Student: Which surface of the target does this minibinder cover? The target is an RNA 2',3'-cyclic phosphodiesterase from Saccharibacillus: MENERDLLEKSPVRPGDASGEPGEEGEKIEKIEKIEKIEQAKESESGEEAETIEESRPRIFVAVPIGEPAAETLFDWAVSTYGAGRFRRWTDVRDYHLTLKFLGDVESGNIAAIEAALREGFARETPFALHLQGAGTFGLPEAPRVLFAEPTEGSGALGRLAAAAEAALAPLGFAPEKRSFRAHLTLARKYAPGQDNFEPSRLRTAPAVPAGTVDRAVLYRTRMHRRPMYERIAEFPLGGR

The binder starts as: MSIEERLEELAKKVKKKFPNALLSIYGKDTSENIGYLEIYLKKGSYMIYIKNNKIQLFELESDEDIIEEIEKEYYEQ

Backbone model:
């Protein structure tokens, strides 16, 4: 009699064990707790106040933006192909671009002159169709520092835009780049240590993606600790047809 | 529940735990049920990544380290 009461009291199966998805909610909480643990370990270093040098000397570059449909297609391909853990940094799809010229840290008082020069220089350039076709890497073949998509347009128009930026900015003290221009769209950076070697054969699976008409260049400011990281300071419509 | 709704719920929990976190969300129905929440704290940067029903955590590179790589990338071309 006592054993039967003990068995009956120990036997009930509760619907809560079968109905909930505590695995997903539990995993979310576990991930957040892990972040907290890592952050607490780092707190032993003093929390120093960051100096605000960025406001007096903004870091800027001029580029061609890549629209959302092409950006999302390439991001989804790259993450599905290689996995989110294979690179330490993924470019935000809203930040996808083709750099024409990097200006570095400039005095904020010089930005108006830079905008005026670029507006005049780009006004002479003709809009063109752009595709992204192919992918590659920079850095060590087994552990690349950059994963990128390759632009194609068939006319040399991207090179002409880069040359127009160089010509517009040279009188303002921005020395022309000596190396040949090579446009690329950075998807990810810093192959993660402790992973298997990078598999370059998978680059062949990159989709061919129409990127629309390039009808403007954009002056961007890097805003550290913001997402998206690149703020559009000015836009420069391309001129003729 | 859409991937975007799942990520927004996660973001609320993160913000409750880390009120000063800077958050970035990606997830759309047109992707392969892939989404992520990027979490930027003073001492580190993180991604909580969702694919199907699996949830993973990755540590990201800091903005400071990436800014140096961007400059090298341009000039090494």

Tutor: It covers a helix rich in glutamate, lysine and isoleucine, a patch around the target's Phe75, and strands and loops carrying many arginines. The structures and binding effects we discuss all come from computation, not measurement. Each variant is compared with the incumbent, the best design so far.

Student: Is mutating the binder's Glu69 to Asp expected to enhance or reduce affinity?

Tutor: It is expected to enhance it, and this becomes the incumbent. In the binder's second helix, Glu69 forms a salt bridge with the target's Arg145 and rests against Lys190. Asp packs against both and pairs with Arg189. The shorter acid may fit this basic cluster better.

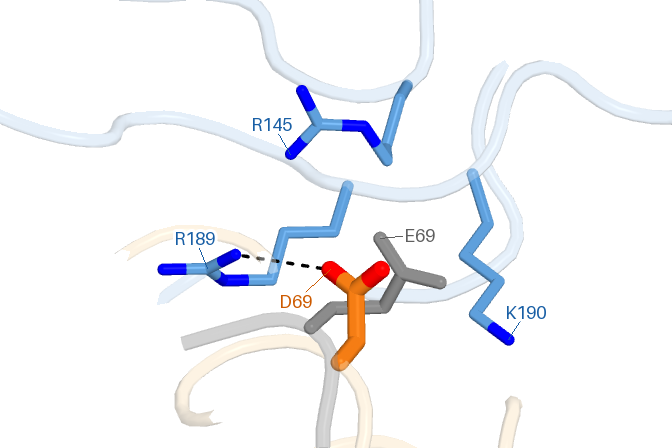
Glu69 to Asp beside the target's Arg145, Arg189 and Lys190, with the old side chain gray, the new one orange and target residues blue. Only one of the repeated predictions is pictured each time, with dashes for its possible hydrogen bonds; the text goes by what most predictions agree on, which may be fewer bonds.

Student: Does the Ile70 to Gln variant retain less predicted affinity than the incumbent?

Tutor: Yes, it retains less. Ile70, in the same helix, lies against the target's Arg189. Gln meets the target's Tyr230 instead, and the binder's Asp69 loses its salt bridge to Arg189. A hydrophobic neighbor probably helps hold that arginine in place.

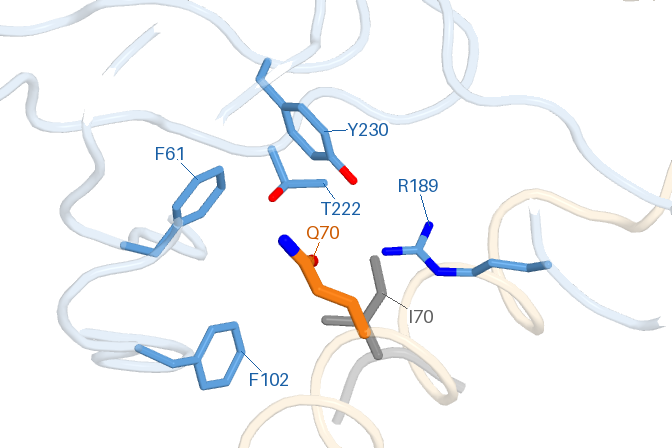
Ile70 to Gln among the target's Phe102, Arg189 and Tyr230.

Student: Might Glu73 to Lys be expected to bind more poorly?

Tutor: Yes, much poorer binding is expected. Further along that helix, Glu73 touches the target's Phe138, hydrogen-bonds to His184 and pairs with Arg189. Lys finds no lasting partner, and its positive charge is probably unwelcome beside the arginine.

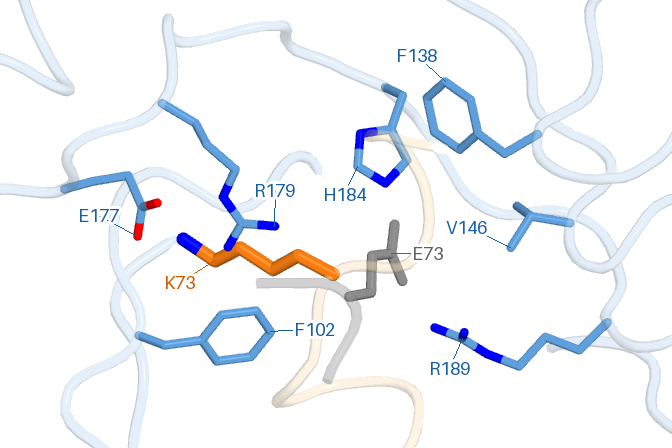
Glu73 to Lys near the target's Phe138, His184 and Arg189.

Student: Hypothetically, would Tyr26 to Gln make binding worse or better?

Tutor: Far worse, the prediction says. From the binder's first strand, Tyr26 packs against the target's Glu72, Phe75 and Val93 and hydrogen-bonds to Asp76. Gln keeps only Phe75, and the binder shifts. The site seems to need both a broad ring and its hydroxyl's reach.

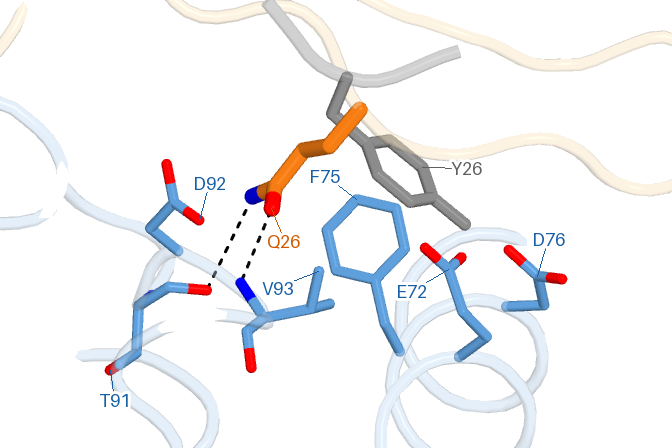
Tyr26 to Gln with the target's Glu72, Phe75, Asp76 and Val93.

Student: Say we engineer in Lys13 to Met and Lys42 to Glu. Gain, loss or no real change?

Tutor: A predicted gain, so both join Asp69 in the incumbent. In the first helix, position 13 trades a salt bridge with the target's Glu25 for packing against Lys28, Ile29 and Ile32, a surface that plausibly suits a flexible hydrophobic chain. The binder's loop residue 42 only grazes the target's Glu39, before and after. Since the mutations come together, neither can take the credit alone.

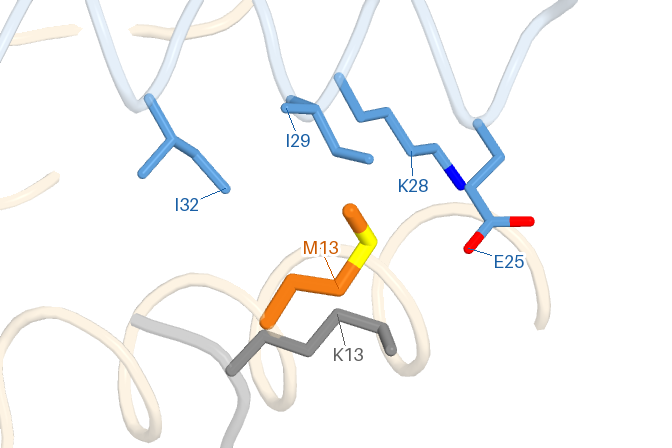
Lys13 to Met beside the target's Glu25, Lys28, Ile29 and Ile32.

Student: What happens to binding if we go with Leu60 to Lys?

Tutor: It is predicted to get much weaker. Leu60, in a binder loop, only brushes the target's Arg88. The variant adopts a different pose, with Lys60 paired to the target's Glu177. Added positive charge near Arg88 may disfavor the original arrangement, and a new salt bridge is no guarantee of improvement.

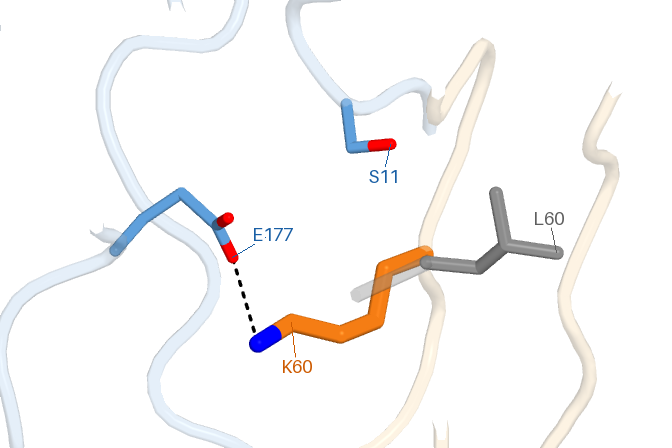
Leu60 to Lys with the target's Ser11 and Glu177, the old binder overlaid on the new pose.

Student: Should we expect Gln56 to Glu to enhance or reduce affinity?

Tutor: A large reduction is expected. Either residue, on the binder's fourth strand, makes only glancing contact with the target's Lys31. Elsewhere, the binder's Ile67 leaves the target's Thr222, and Asp69 loses a salt bridge to Arg145. The local contacts don't explain so large a drop.

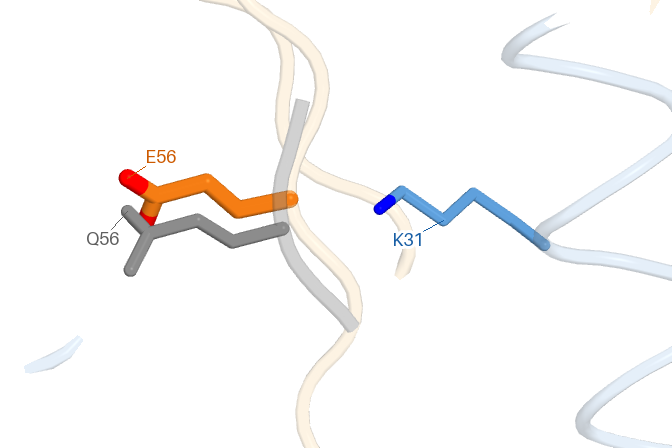
Gln56 to Glu near the target's Lys31.

Student: Does the Tyr40 to Ile variant retain less affinity than the incumbent?

Tutor: No, it is predicted to hold more, and Ile40 is carried forward. On the second strand, Tyr40 packs against and hydrogen-bonds to the target's Arg227. Ile gives up that bond but packs against both His225 and Arg227. A compact, branched residue, well suited to strands, may sit more snugly against this target loop.

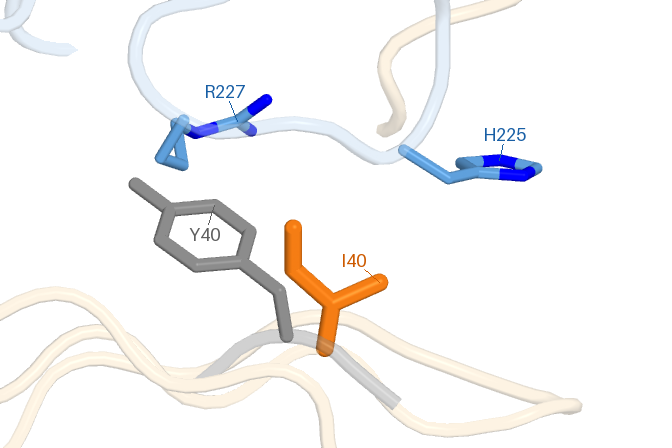
Tyr40 to Ile beside the target's His225 and Arg227.

Student: Might Glu61 to Tyr bind the target more poorly?

Tutor: Yes, poorer binding is expected. Glu61, in the loop before the second helix, forms salt bridges with the target's Arg88 and Lys190. Tyr keeps the packing there and the backbone hydrogen bonds to Arg88 and Arg89, so the missing charge is the likely cost.

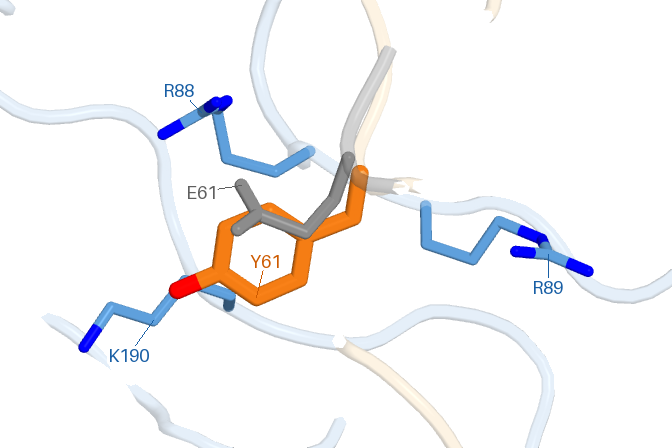
Glu61 to Tyr with the target's Arg88, Arg89 and Lys190.

Student: Would Met13 to Ile together with Ile40 to Leu make binding worse or better?

Tutor: Much worse, as modelled. Met13 spans the target's Lys28, Ile29 and Ile32, whereas Ile reaches only Ile32. Leu40 keeps the contacts with the target's His225 and Arg227, while the binder's Ile48 loses its packing on the target helix. Shorter reach at 13 is a plausible cause, but the two mutations can't be separated.

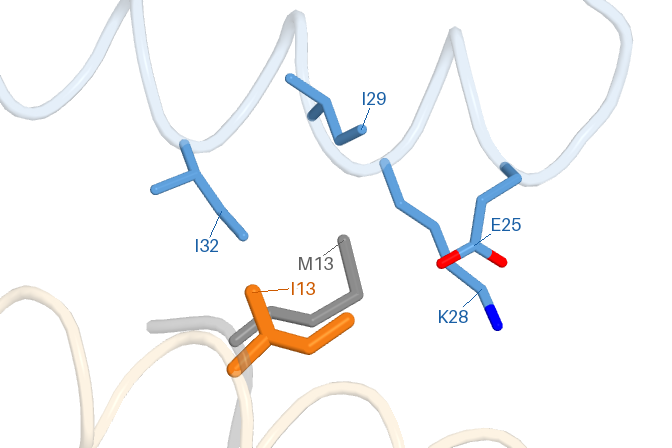
Met13 to Ile beside the target's Glu25, Lys28, Ile29 and Ile32.

Student: Say we put in Ile66 to Val. Gain, loss or no real change?

Tutor: A large predicted loss. Ile66, in the second helix, packs against the target's Arg89 and Arg189. Val, one carbon smaller, just skims Arg189 and Tyr230, and the binder's Glu61 loses its backbone bond to the target's Arg88. Ile's extra bulk may help seat this region.

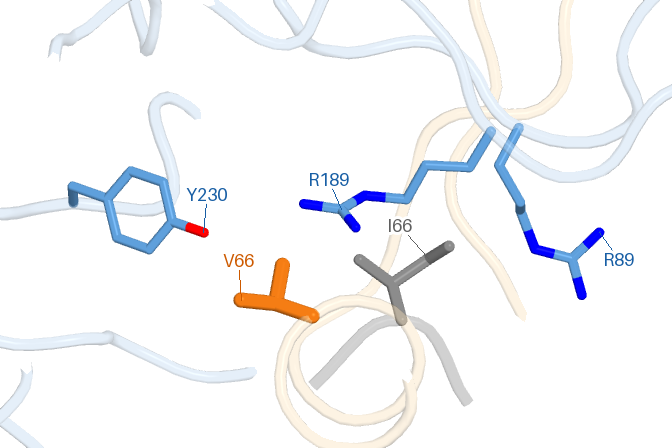
Ile66 to Val with the target's Arg89, Arg189 and Tyr230.

Student: What happens if we combine Tyr49 to Phe with Ile66 to Val?

Tutor: Computed binding gets much weaker. Tyr49, on the third strand, touches the target's Val79 and Ala84, while Phe keeps only Ala84. Val66 hardly reaches either target arginine, and the pose shifts. Val66 is already costly alone, so the missing hydroxyl's share is unclear.

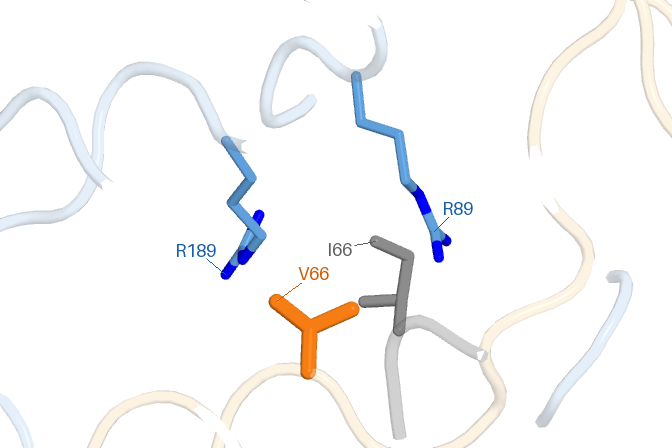
Ile66 to Val, in the variant with Phe49, near the target's Arg89 and Arg189.

Student: Is Leu22 to Trp expected to enhance or reduce affinity?

Tutor: It is expected to do neither, so the incumbent keeps Leu. This first-strand position swaps packing against the target's His225 for packing against Arg226. There seems to be room for a larger ring, but little reward.

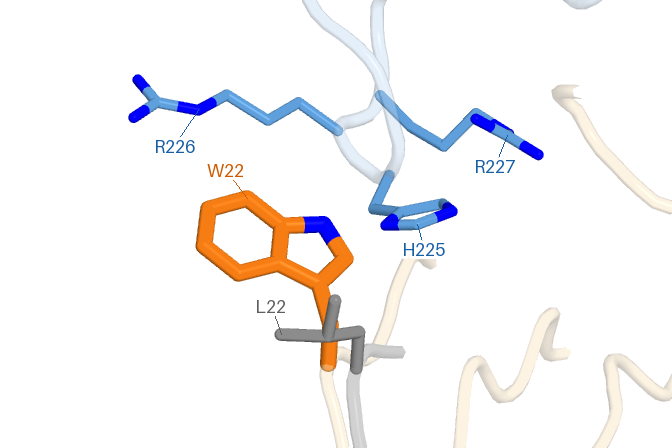
Leu22 to Trp beside the target's His225, Arg226 and Arg227.

Student: Does a variant with both Gln56 to Glu and Ile66 to Val retain less affinity?

Tutor: Yes, it is predicted to retain less. Glu56 still only grazes the target's Lys31, and Val66 keeps Arg89 but loses Arg189. The binder's Tyr26 also loses its bond to the target's Asp76. The drop is milder than either mutation gives alone, which the contacts don't explain.

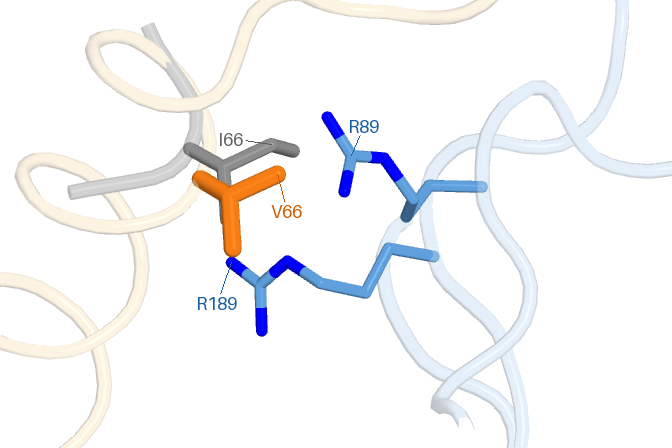
Ile66 to Val, in the variant with Glu56, near the target's Arg89 and Arg189.

Student: Might Arg6 to Gln be expected to bind more poorly?

Tutor: Yes, far poorer binding is expected. In the first helix, Arg6 pairs with the target's Glu24 and makes a backbone hydrogen bond with Lys28. The Gln variant has no reliably predicted placement, so its contacts are unknown. The long, positive side chain may anchor this end of the interface.

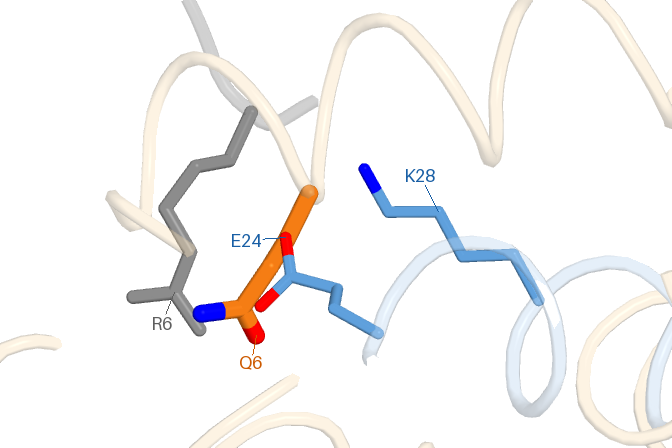
Arg6 to Gln with the target's Glu24 and Lys28, the variant overlaid on the earlier design's pose.

Student: Hypothetically, would Lys17 to Ile with Glu38 to Asp be worse or better?

Tutor: Far worse, by prediction. In the first helix, Ile17 keeps Lys17's packing against the target's Ile32 and Glu36 but loses the salt bridge to Glu36. On the second strand, position 38 switches its salt bridge from the target's Arg227 to Arg94, staying close to the like-charged Asp92. The binder's backbone bonds to the target's Glu39 also vanish. Either mutation could be responsible.

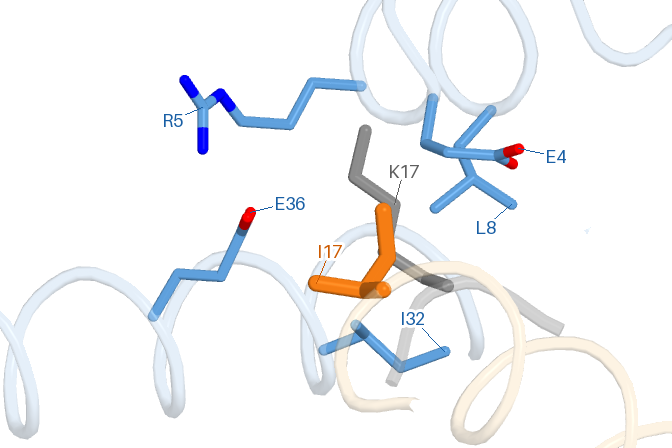
Lys17 to Ile with the target's Ile32 and Glu36.

Student: Which design comes out best overall?

Tutor: The one carrying Lys13 to Met, Tyr40 to Ile, Lys42 to Glu and Glu69 to Asp. It has a confidently modelled interface and is predicted to bind far better than the start: MSIEERLEELAKMVKKKFPNALLSIYGKDTSENIGYLEIILEKGSYMIYIKNNKIQLFELESDEDIIEDIEKEYYEQ

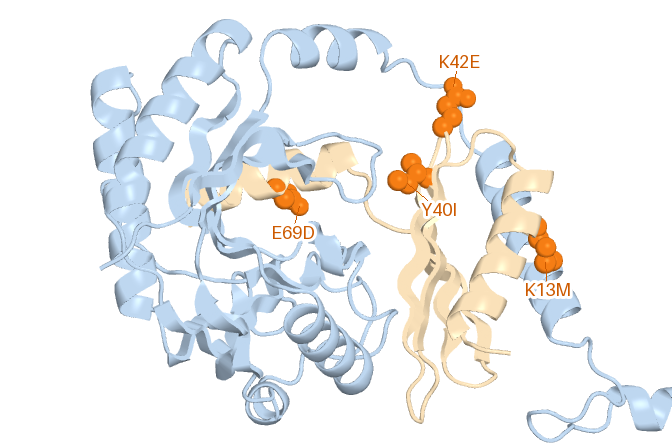
The final complex, with the target pale blue, the binder pale orange and side chains that differ from the start as orange spheres.

Student: So what does this target want from a binder?

Tutor: Along the target's glutamate-rich helix, the predictions favor the binder's Arg6 facing Glu24. Less certainly, since they change only in paired mutations, they favor a long hydrophobic Met13 over Ile29 and Ile32, and Lys17 beside Glu36. The patch around the target's Phe75 and Asp76 suits Tyr26, and its His225 and Arg227 suit a compact Ile40, while binder position 22 tolerates Leu or Trp.

Against the target's basic surface around Arg88, Arg189 and Lys190, the predictions favor acids at binder positions 61, 69 and 73, with the shorter Asp at 69. Between them, Ile66 and Ile70 supply hydrophobic packing against the arginines.

They disfavor lysine at 60 or 73, removing the charge at 6 or 61, shrinking Ile66, and putting glutamine in place of Tyr26 or Ile70. Even Gln56, which hardly meets the target, is better left uncharged than turned into Glu.